# Side-chain replacements in a nanobody designed against a KTSC domain-containing protein

Target, a KTSC domain-containing protein from Bacillota: MKKIIGNLLYDTEKAEKIYSYRSKRKTGSFGAVNFYSWFDIDVYKTKKDNYFIYGCPSDEYKYSLKPFIEEFSEPEFKEILKKIDPDRYTEFGFDDIEEA

Starting nanobody (VHH): QWQLVESGGGLVQAGGSLRLSCTASGFTLKNLPAGWYRQTAGNEREWVALILFGDSIKYADSVKGRFTISRDNAKNTVYLQMNSLKPEDTAVYYCTAIVSTESGIWKNYWGQGTPVTVSS

Predicted complex (target, then binder):
């Protein structure tokens, strides 16, 4: 999948998929009701060390949300790893965690 | 081109009834949230009756027992049956629905509105 954001082309076929996780994201609202859906999120890193995510809806509901590409960042990726997969944090080359 | 077109508004005496219709073109309303808002002069639009995902229905307290929302998927149309109308129901009534976008979110679409005047 490809997307242009500003002057940058993000292409899942030309970047390295480095991680995958599942996330519940707000998808909209109607009246006083907020909507959320589960997405399968793939984290990509380009050859220029830019991050982006590809999200695909993984809910089994009747409505069809479209997949998306969104800019992402190293700080955001670090926060995801700390939260859901801390044992693998150093496998990505991150060495900024100290013993308490 | 995606459109919502309202009809059925007008002038009615207090205690009377009106049926509003909203027909979608360019997209299918089936399984999508849709509903009715109303707006009086100088105020923001307020929801009145909503069909949510899974066909659950919500009404504003001020219209419960008097208004009924329904959908006819074959006609791609949402209705608002308004009974026992009061002068305070005087407003412009707007149809709205949500549609999936390319960004993994739902976007609200709005009709142009149909005026309803309830005289005493």
């Amino acid at each position: 999948m490809k997307k242009i954001i500003g002057n940058l082309l993000y292409d899942t076929e030309k970047a390295e998929k480095i991680y995958s996780y599942r996330s519940k994201r707000k998808t909209g609202s109607f009246g006083a009701v907020n909507f959320y859906s589960w997405f399968d999120i793939d984290v990509y890193k380009t050859k220029k060390d830019n991050y982006f995510i590809y999200g695909c809806p993984s809910d089994e509901y009747k409505y069809s949300l479209k997949p998306f590409i969104e800019e992402f960042s190293e700080p955001e990726f670090k926060e995801i790893l700390k939260k859901i997969d801390p044992d693998r944090y150093t496998e990505f080359g991150f060495d900024d965690i100290e013993e308490a | 081109q995606w459109q919502l077109v309202e009809s059925g508004g007008g002038l009615v005496q207090a205690g009377g009834s009106l049926r509003l219709s909203c027909t979608a073109s360019g997209f299918t309303l089936k399984n999508l949230p849709a509903g009715w808002y109303r707006q009086t002069a100088g105020n923001e639009r307020e929801w009145v009756a909503l069909i949510l995902f899974g066909d659950s229905i919500k009404y504003a307290d001020s219209v419960k027992g008097r208004f009924t929302i329904s959908r006819d998927n074959a006609k791609n149309t949402v209705y608002l049956q308004m009974n026992s109308l009061k002068p305070e129901d005087t407003a412009v009534y707007y149809c709205t629905a949500i549609v999936s976008t390319e960004s993994g979110i739902w976007k609200n679409y709005w009709g142009q509105g149909t005026p309803v005047t309830v005289s005493s």

The site on the target combines a hydrophobic patch of strand residues (F30, V33 and F35), the polar strand residues T27 and S29, and a loop that includes S64, L65 and K66. Nothing here rests on binding measurements: every structure and outcome is predicted.

Numbering is sequential along each chain and follows no antibody scheme. Residues belong to the nanobody unless marked as the target's. Each mutant is made from, and compared with, the best design so far, called the baseline.

## L50I and F53Y

In CDR2, L50 rests against target F30 and F53 against target F35. With L50I and F53Y, engagement with the target likely fades sharply, and the starting design remains the baseline.

The mutant cannot be placed reliably on the target. Isoleucine branches closer to the backbone and tyrosine adds a hydroxyl, so either could disturb the fit against the aromatic patch.

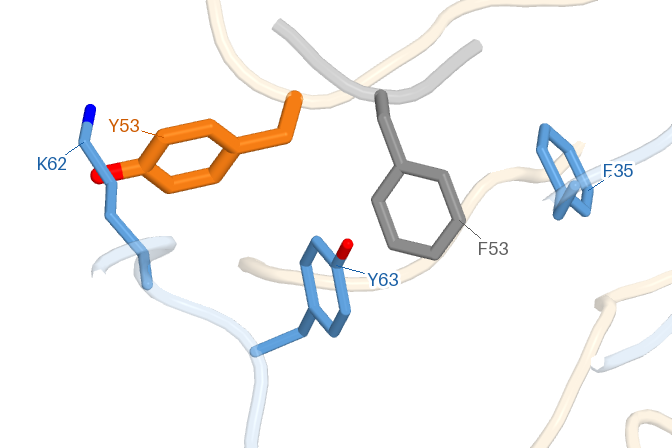
F53Y, overlaid on the baseline pose near target F35, K62 and Y63, with the old side chain gray, the new one orange and target residues blue. Only one of the repeated predictions is pictured each time, with dashes for its possible hydrogen bonds; the text follows the consensus of the predictions, so the two can differ.

## N31G and S103W

N31 in CDR1 has no consistent target contact, while S103 in CDR3 only grazes target K3 and F68. Incorporating N31G and S103W is predicted to boost affinity, and both enter the baseline.

W103 lies against target K3 and I5, and E102 gains a backbone hydrogen bond to target K3. The indole plausibly covers nonpolar surface that serine cannot reach. The nanobody's G31 makes no lasting contact, though a contribution from it cannot be excluded.

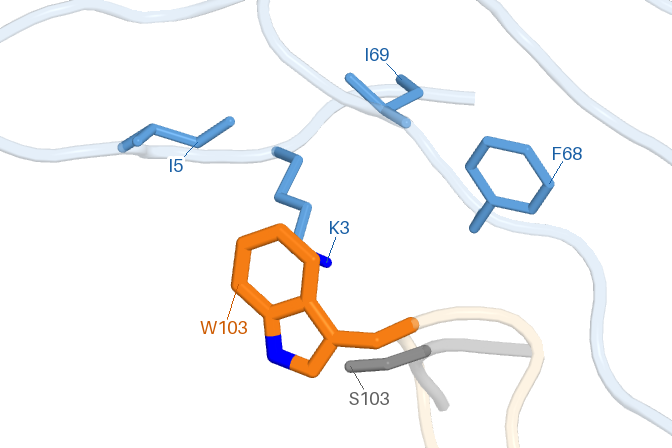
S103W with target K3, I5, F68 and I69.

## S100P and W106F

In CDR3, S100 contacts target L65 and hydrogen-bonds to the backbone of target K66. W106 hydrogen-bonds to target T27 and sits among target T27, F35, S64 and L65. The likely effect of S100P with W106F is that binding gets neither stronger nor weaker, so the baseline is kept.

P100 meets target S64 and gives up the serine's hydrogen bond. F106 retains the backbone pairing with target T27 and most of the packing, but loses target F35. L52 shifts from target V33 to F30. A compact residue at 100 and an aromatic ring at 106 appear sufficient, at least together.

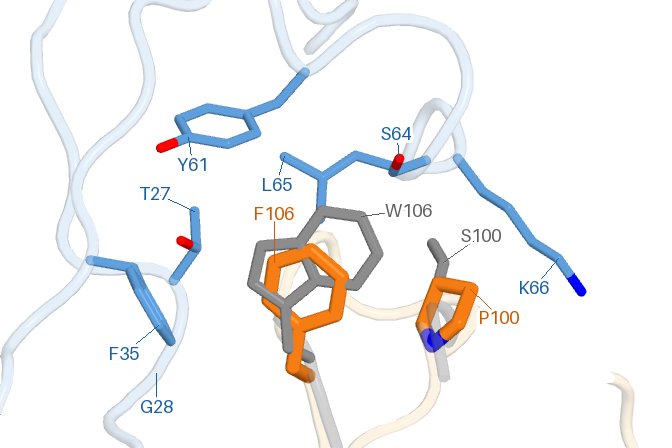
S100P and W106F with target T27, F35, S64, L65 and K66.

## L52V and T101H

L52 in CDR2 leans on target V33, and T101 in CDR3 brushes target K66. For L52V with T101H, predicted binding is lower, and neither is retained.

V52 scarcely reaches target F30 and V33, while H101 stays marginal. K58 picks up target V33, and W103 trades target I5 for M1 and F68. S100 loses target L65, and E102 its bond to target K3. The shorter valine may cover the patch less well, but the CDR3 rearrangement could matter as much.

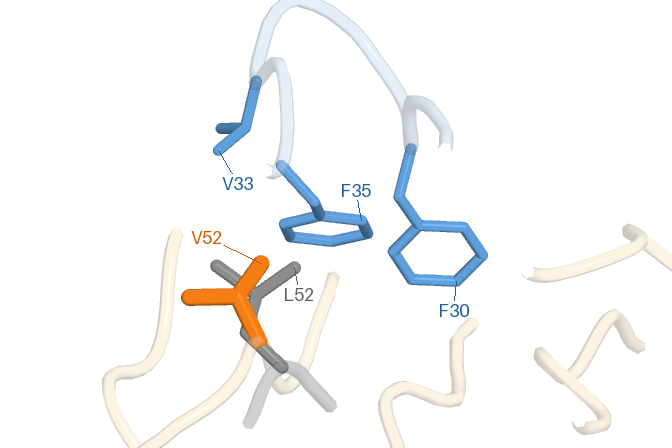
L52V with target F30, V33 and F35.

## E102D and W103S

E102 makes a backbone hydrogen bond to target K3, and W103 covers target K3 and I5. The E102D/W103S mutant is predicted to be a worse binder than the baseline and is set aside.

D102 preserves the bond, whereas S103 only skims target K3 and F68. S100 gains contact with target K66, and L52 loses target V33. Removal of the indole is the likelier cause, consistent with the earlier gain, although neither comparison isolates it.

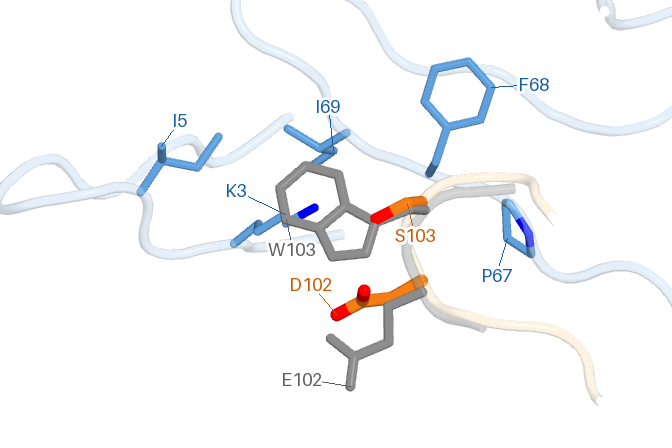
E102D and W103S with target K3, I5 and F68.

## F53P

F53 contacts the rings of target F35 and Y61. Applied to the baseline, F53P is predicted to disfavor binding strongly and is not kept.

No dependable complex emerges. Proline removes the aromatic surface and restricts the backbone, so both the packing and the shape of CDR2 may suffer.

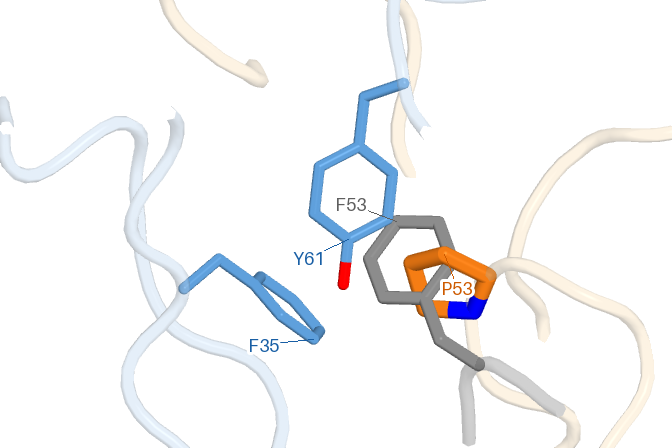
F53P with target F35 and Y61.

## G104Q

G104 in CDR3 lies just within reach of target T27, F39 and L65 through F68. The G104Q mutant's engagement with the target likely fades greatly, leaving the baseline unchanged.

Its binding mode is unresolved. With so much of the target close by, a side chain may be hard to accommodate without moving the loop, which may also need backbone angles that favor glycine.

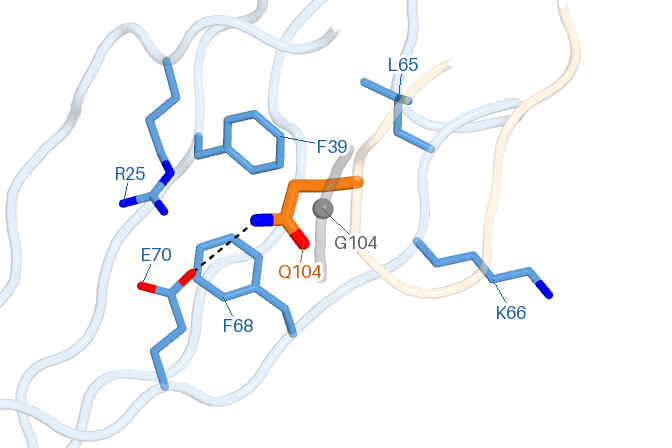
G104Q with target R25, F39, L65, K66, F68 and E70.

## I98Y and W106F

I98 in CDR3 touches target F30, while W106 pairs with target T27 and contacts target F35, S64 and L65. Incorporating I98Y and W106F is expected to reduce affinity severely, and the pair is dropped.

The model gives no trustworthy contacts. Because W106F is tolerated alongside S100P, suspicion falls on the bulkier tyrosine at 98.

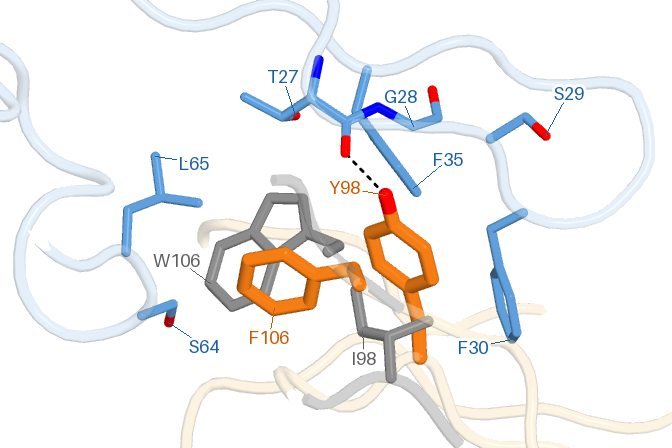
I98Y and W106F with target T27, F30, F35, S64 and L65.

## K58S and S100R

K58 in CDR2 makes glancing contact with target V33, and S100 sits against target L65, bonded to the backbone of target K66. The likely effect of K58S with S100R is that binding gets much weaker, so the baseline stands.

The mutant has no well-defined placement. Arginine may be too long for the space beside the target loop, though K58S could also contribute.

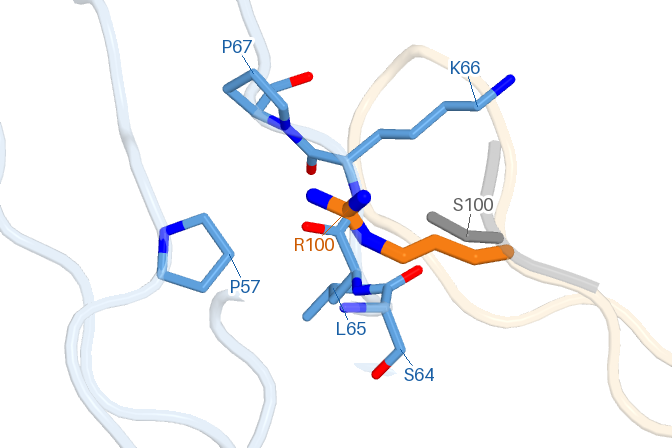
S100R, overlaid on the baseline pose near target S64, L65, K66 and P67.

## S100M

S100M alone replaces the serine that meets target L65 and K66. For this mutant, predicted binding is far lower, and serine stays.

No reliable pose is obtained. Since the proline mutant also lacks the serine's hydrogen bond yet holds level, methionine's length is a better explanation than the missing hydroxyl.

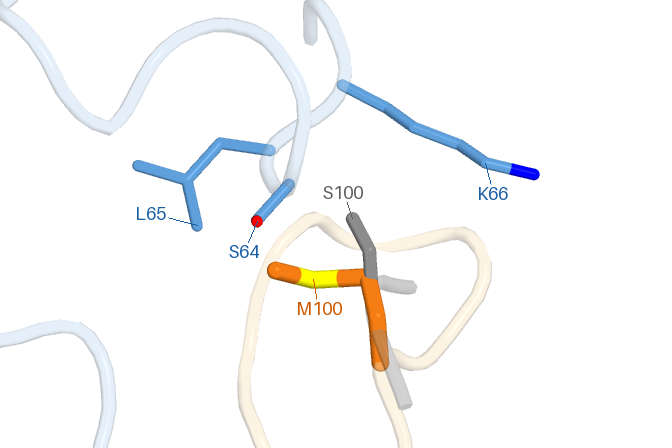
S100M with target S64, L65 and K66.

## G31N and V99A

Neither the nanobody's G31 in CDR1 nor V99 in CDR3 contacts the target consistently. The G31N/V99A mutant, which restores the starting asparagine, is predicted to be a better binder than the baseline and takes its place.

Both new residues remain without steady contacts. Elsewhere, L52 moves from target V33 to F30, and S100 adds packing against target K66. An indirect effect on loop shape is possible, but the contacts do not show which replacement helps.

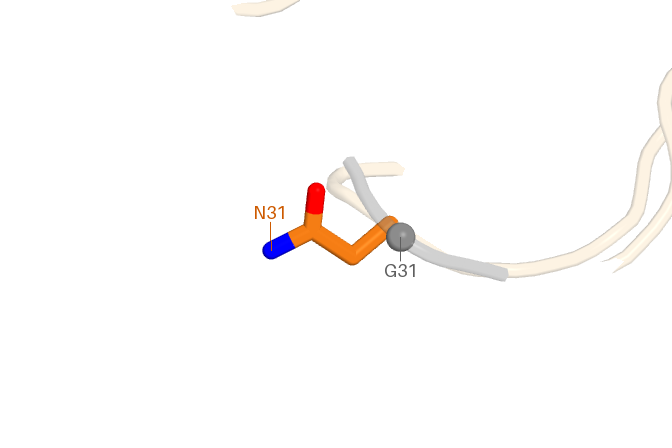
G31N, with no target residue near enough to draw.

## T101I and I105Y

In CDR3, T101 grazes target K66 and I105 rests on target T27. Applied to the baseline, T101I with I105Y is predicted to disfavor binding, and neither is carried forward.

Both positions keep their partners. I98 gains target F35, W106 gains target Y61, and G104 forms a backbone bond with target K66. However, E102 loses its bond to target K3 and W103 leaves target I5. Those losses, also seen with L52V/T101H, may outweigh the additions.

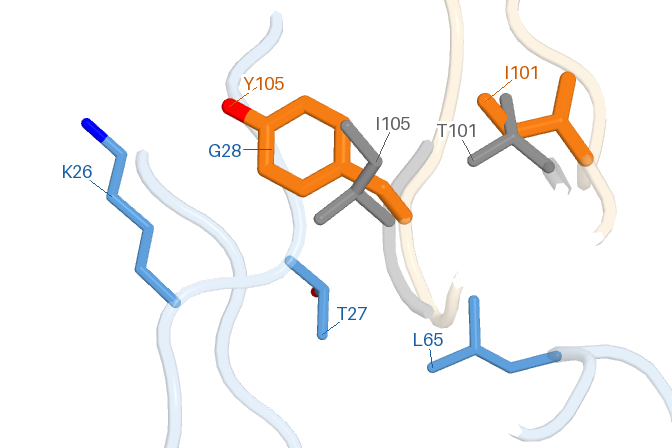
T101I and I105Y with target K26, T27, G28 and L65.

## S100R and N108M

S100 fits against target L65 and K66, and N108 in CDR3 hydrogen-bonds to the backbone of target S29. The S100R/N108M mutant's engagement with the target likely fades drastically, and the baseline is retained.

The complex cannot be modelled with confidence. Arginine again puts a long side chain at 100, and methionine cannot reproduce the amide's hydrogen bond, so either may be responsible.

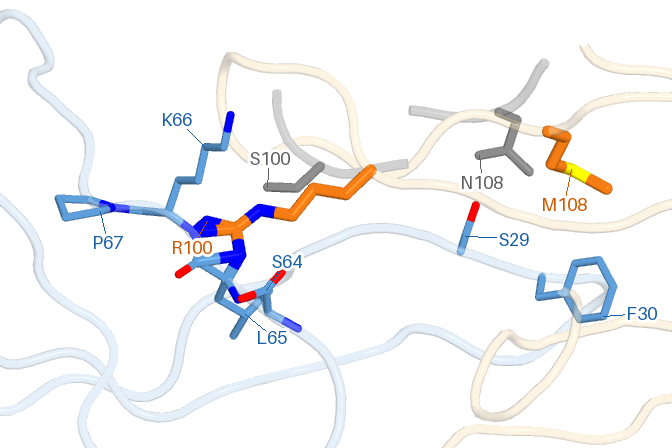
S100R and N108M with target S29, F30, L65 and K66.

## L50W and N108F

L50 contacts target F30 and G31, while N108 bonds to target S29. Incorporating L50W and N108F is predicted to reduce affinity greatly, and both are discarded.

No convincing arrangement is found. Tryptophan may crowd target F30, and phenylalanine replaces a polar contact with bulk, but their effects cannot be separated.

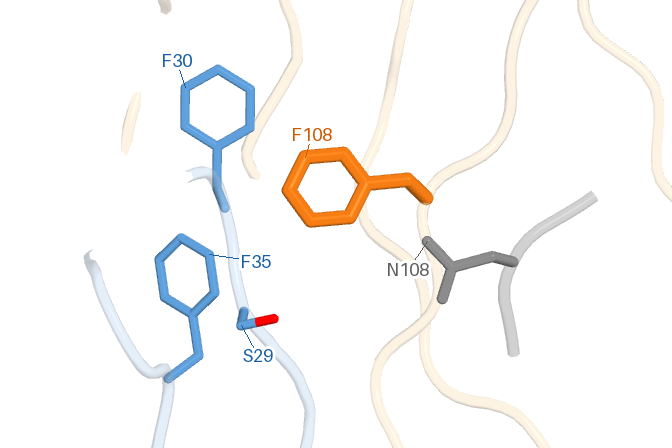
N108F with target S29, F30 and F35.

## L50R and S100D

L50 adjoins target F30 and G31, and S100 contacts target L65 and K66, bonding to the latter's backbone. The likely effect of L50R with S100D is that binding gets far weaker, so neither is adopted.

R50 hardly meets target F30. D100 lies along target S64, L65 and K66 without the hydrogen bond. L52 gains target V33 and I98 gains target F35, but E102 loses its bond to target K3 and W103 loses target I5. Both replacements probably pay a penalty for partly burying a charge.

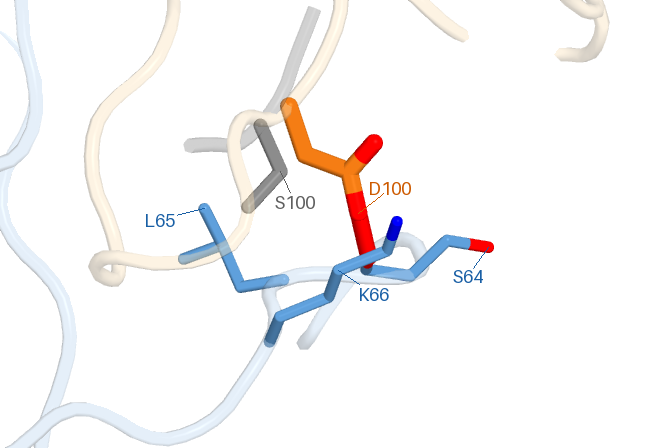
S100D with target S64, L65 and K66.

## I105T

I105 lies against target T27. For I105T, predicted binding is higher, and this mutant becomes the baseline.

T105 keeps the same partner and no other contact changes, so the contacts do not explain the gain. Threonine retains isoleucine's β-branching but is smaller and more polar, which may suit a position beside the target's own threonine.

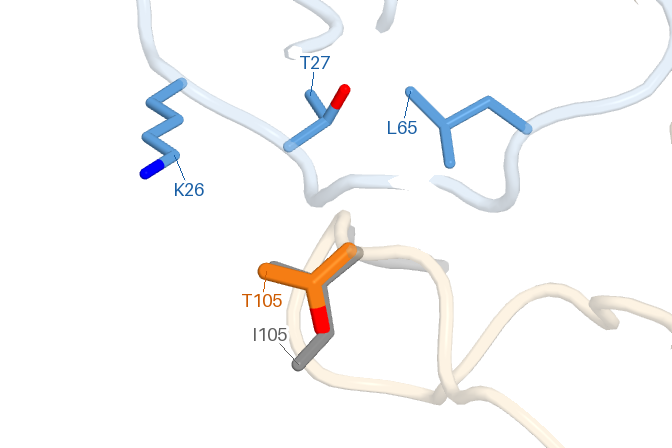
I105T with target K26, T27 and L65.

## E102F and G104Y

E102 has a backbone bond to target K3, and G104 lightly touches target T27, F39, L65, K66 and F68. The E102F/G104Y mutant is predicted to be a much worse binder than the baseline and is not retained.

Y104 hydrogen-bonds to target R25 and E70 and contacts target F39 and F68, while W106 gains target Y61. Yet F102 loses the bond to target K3, and S100 loses its hold on target L65 and K66. The tyrosine may make its contacts by displacing CDR3, in keeping with G104Q, although E102F may share the blame.

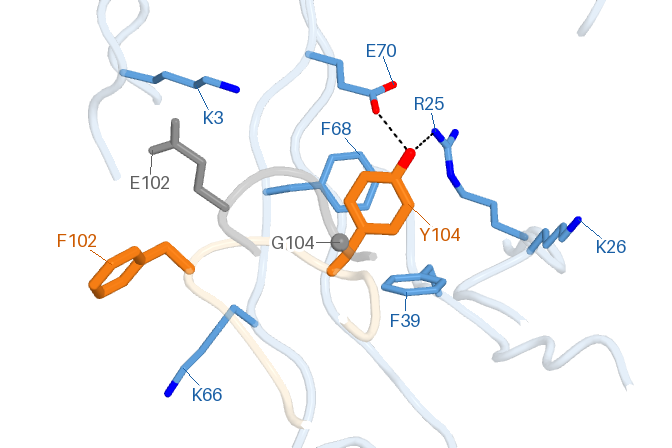
E102F and G104Y with target K3, R25, F39, K66, F68 and E70.

## G35F

G35, at the end of CDR1, makes only faint contact with target F30. Applied to the baseline, G35F is expected to disfavor binding heavily, and glycine is kept.

The mutant has no credible docked position. Glycine probably leaves a hollow for target F30 that the added ring would fill.

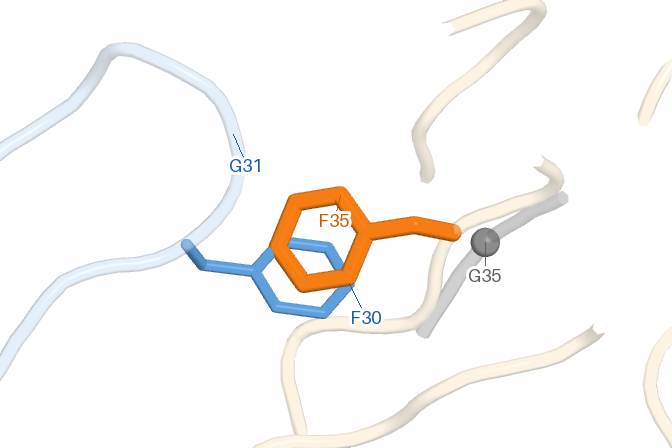
G35F, overlaid on the baseline pose near target F30 and G31.

## I98Y

I98 contacts both target F30 and F35. The I98Y mutant's engagement with the target likely fades steeply, and the baseline stays.

Its pose is again uncertain. Tyrosine alone suffices for a predicted loss like that of I98Y/W106F, probably because its long, rigid ring fits poorly against the two target phenylalanines.

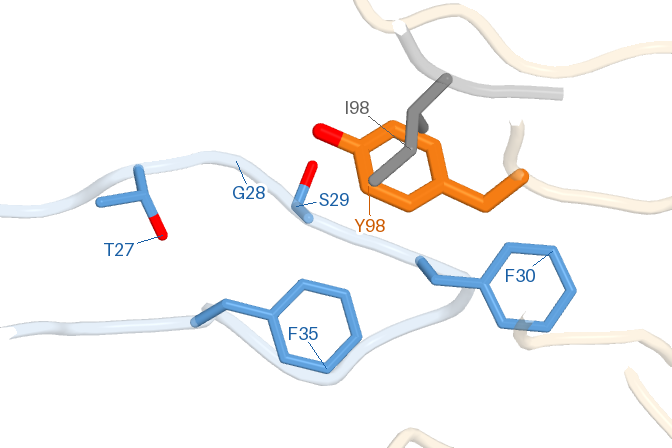
I98Y with target T27, G28, S29, F30 and F35.

## Final design and the target's preferences

The best design overall: QWQLVESGGGLVQAGGSLRLSCTASGFTLKNLPAGWYRQTAGNEREWVALILFGDSIKYADSVKGRFTISRDNAKNTVYLQMNSLKPEDTAVYYCTAIASTEWGTWKNYWGQGTPVTVSS

It differs from the start by V99A, S103W and I105T. It is predicted to bind far better, and its interface is modelled with confidence.

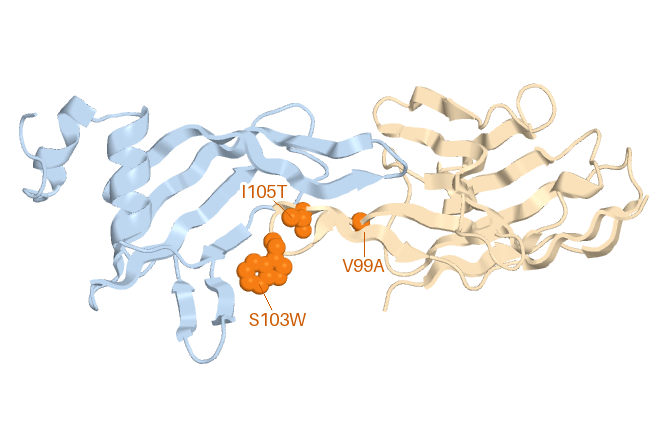
The final complex, with the target pale blue, the nanobody pale orange and side chains that differ from the start as orange spheres.

The predictions favor a close-fitting, largely nonpolar surface around target F30 and F35. P33, L50, L52, T96 and an aliphatic I98 supply it, with phenylalanine at 53 also reaching target Y61 and glycine at 35 apparently leaving room. Polar groups at Y37 and N108 hydrogen-bond to the backbone of target G31 and S29, respectively.

In CDR3, they favor a compact, uncharged residue at 100 beside the target loop and glycine at 104. They also favor tryptophan at 103 over target K3 and I5, accompanied by the backbone bond from E102. Against target T27, threonine is preferred at 105, followed by an aromatic residue at 106 that pairs with the target backbone.

The replacements to avoid, on these predictions, are aromatic rings at 35 or 98, proline at 53, long side chains at 100 and sizeable ones at 104. Bulk or charge at 50 and nonpolar residues at 108 also look unfavorable, though that evidence comes only from paired replacements.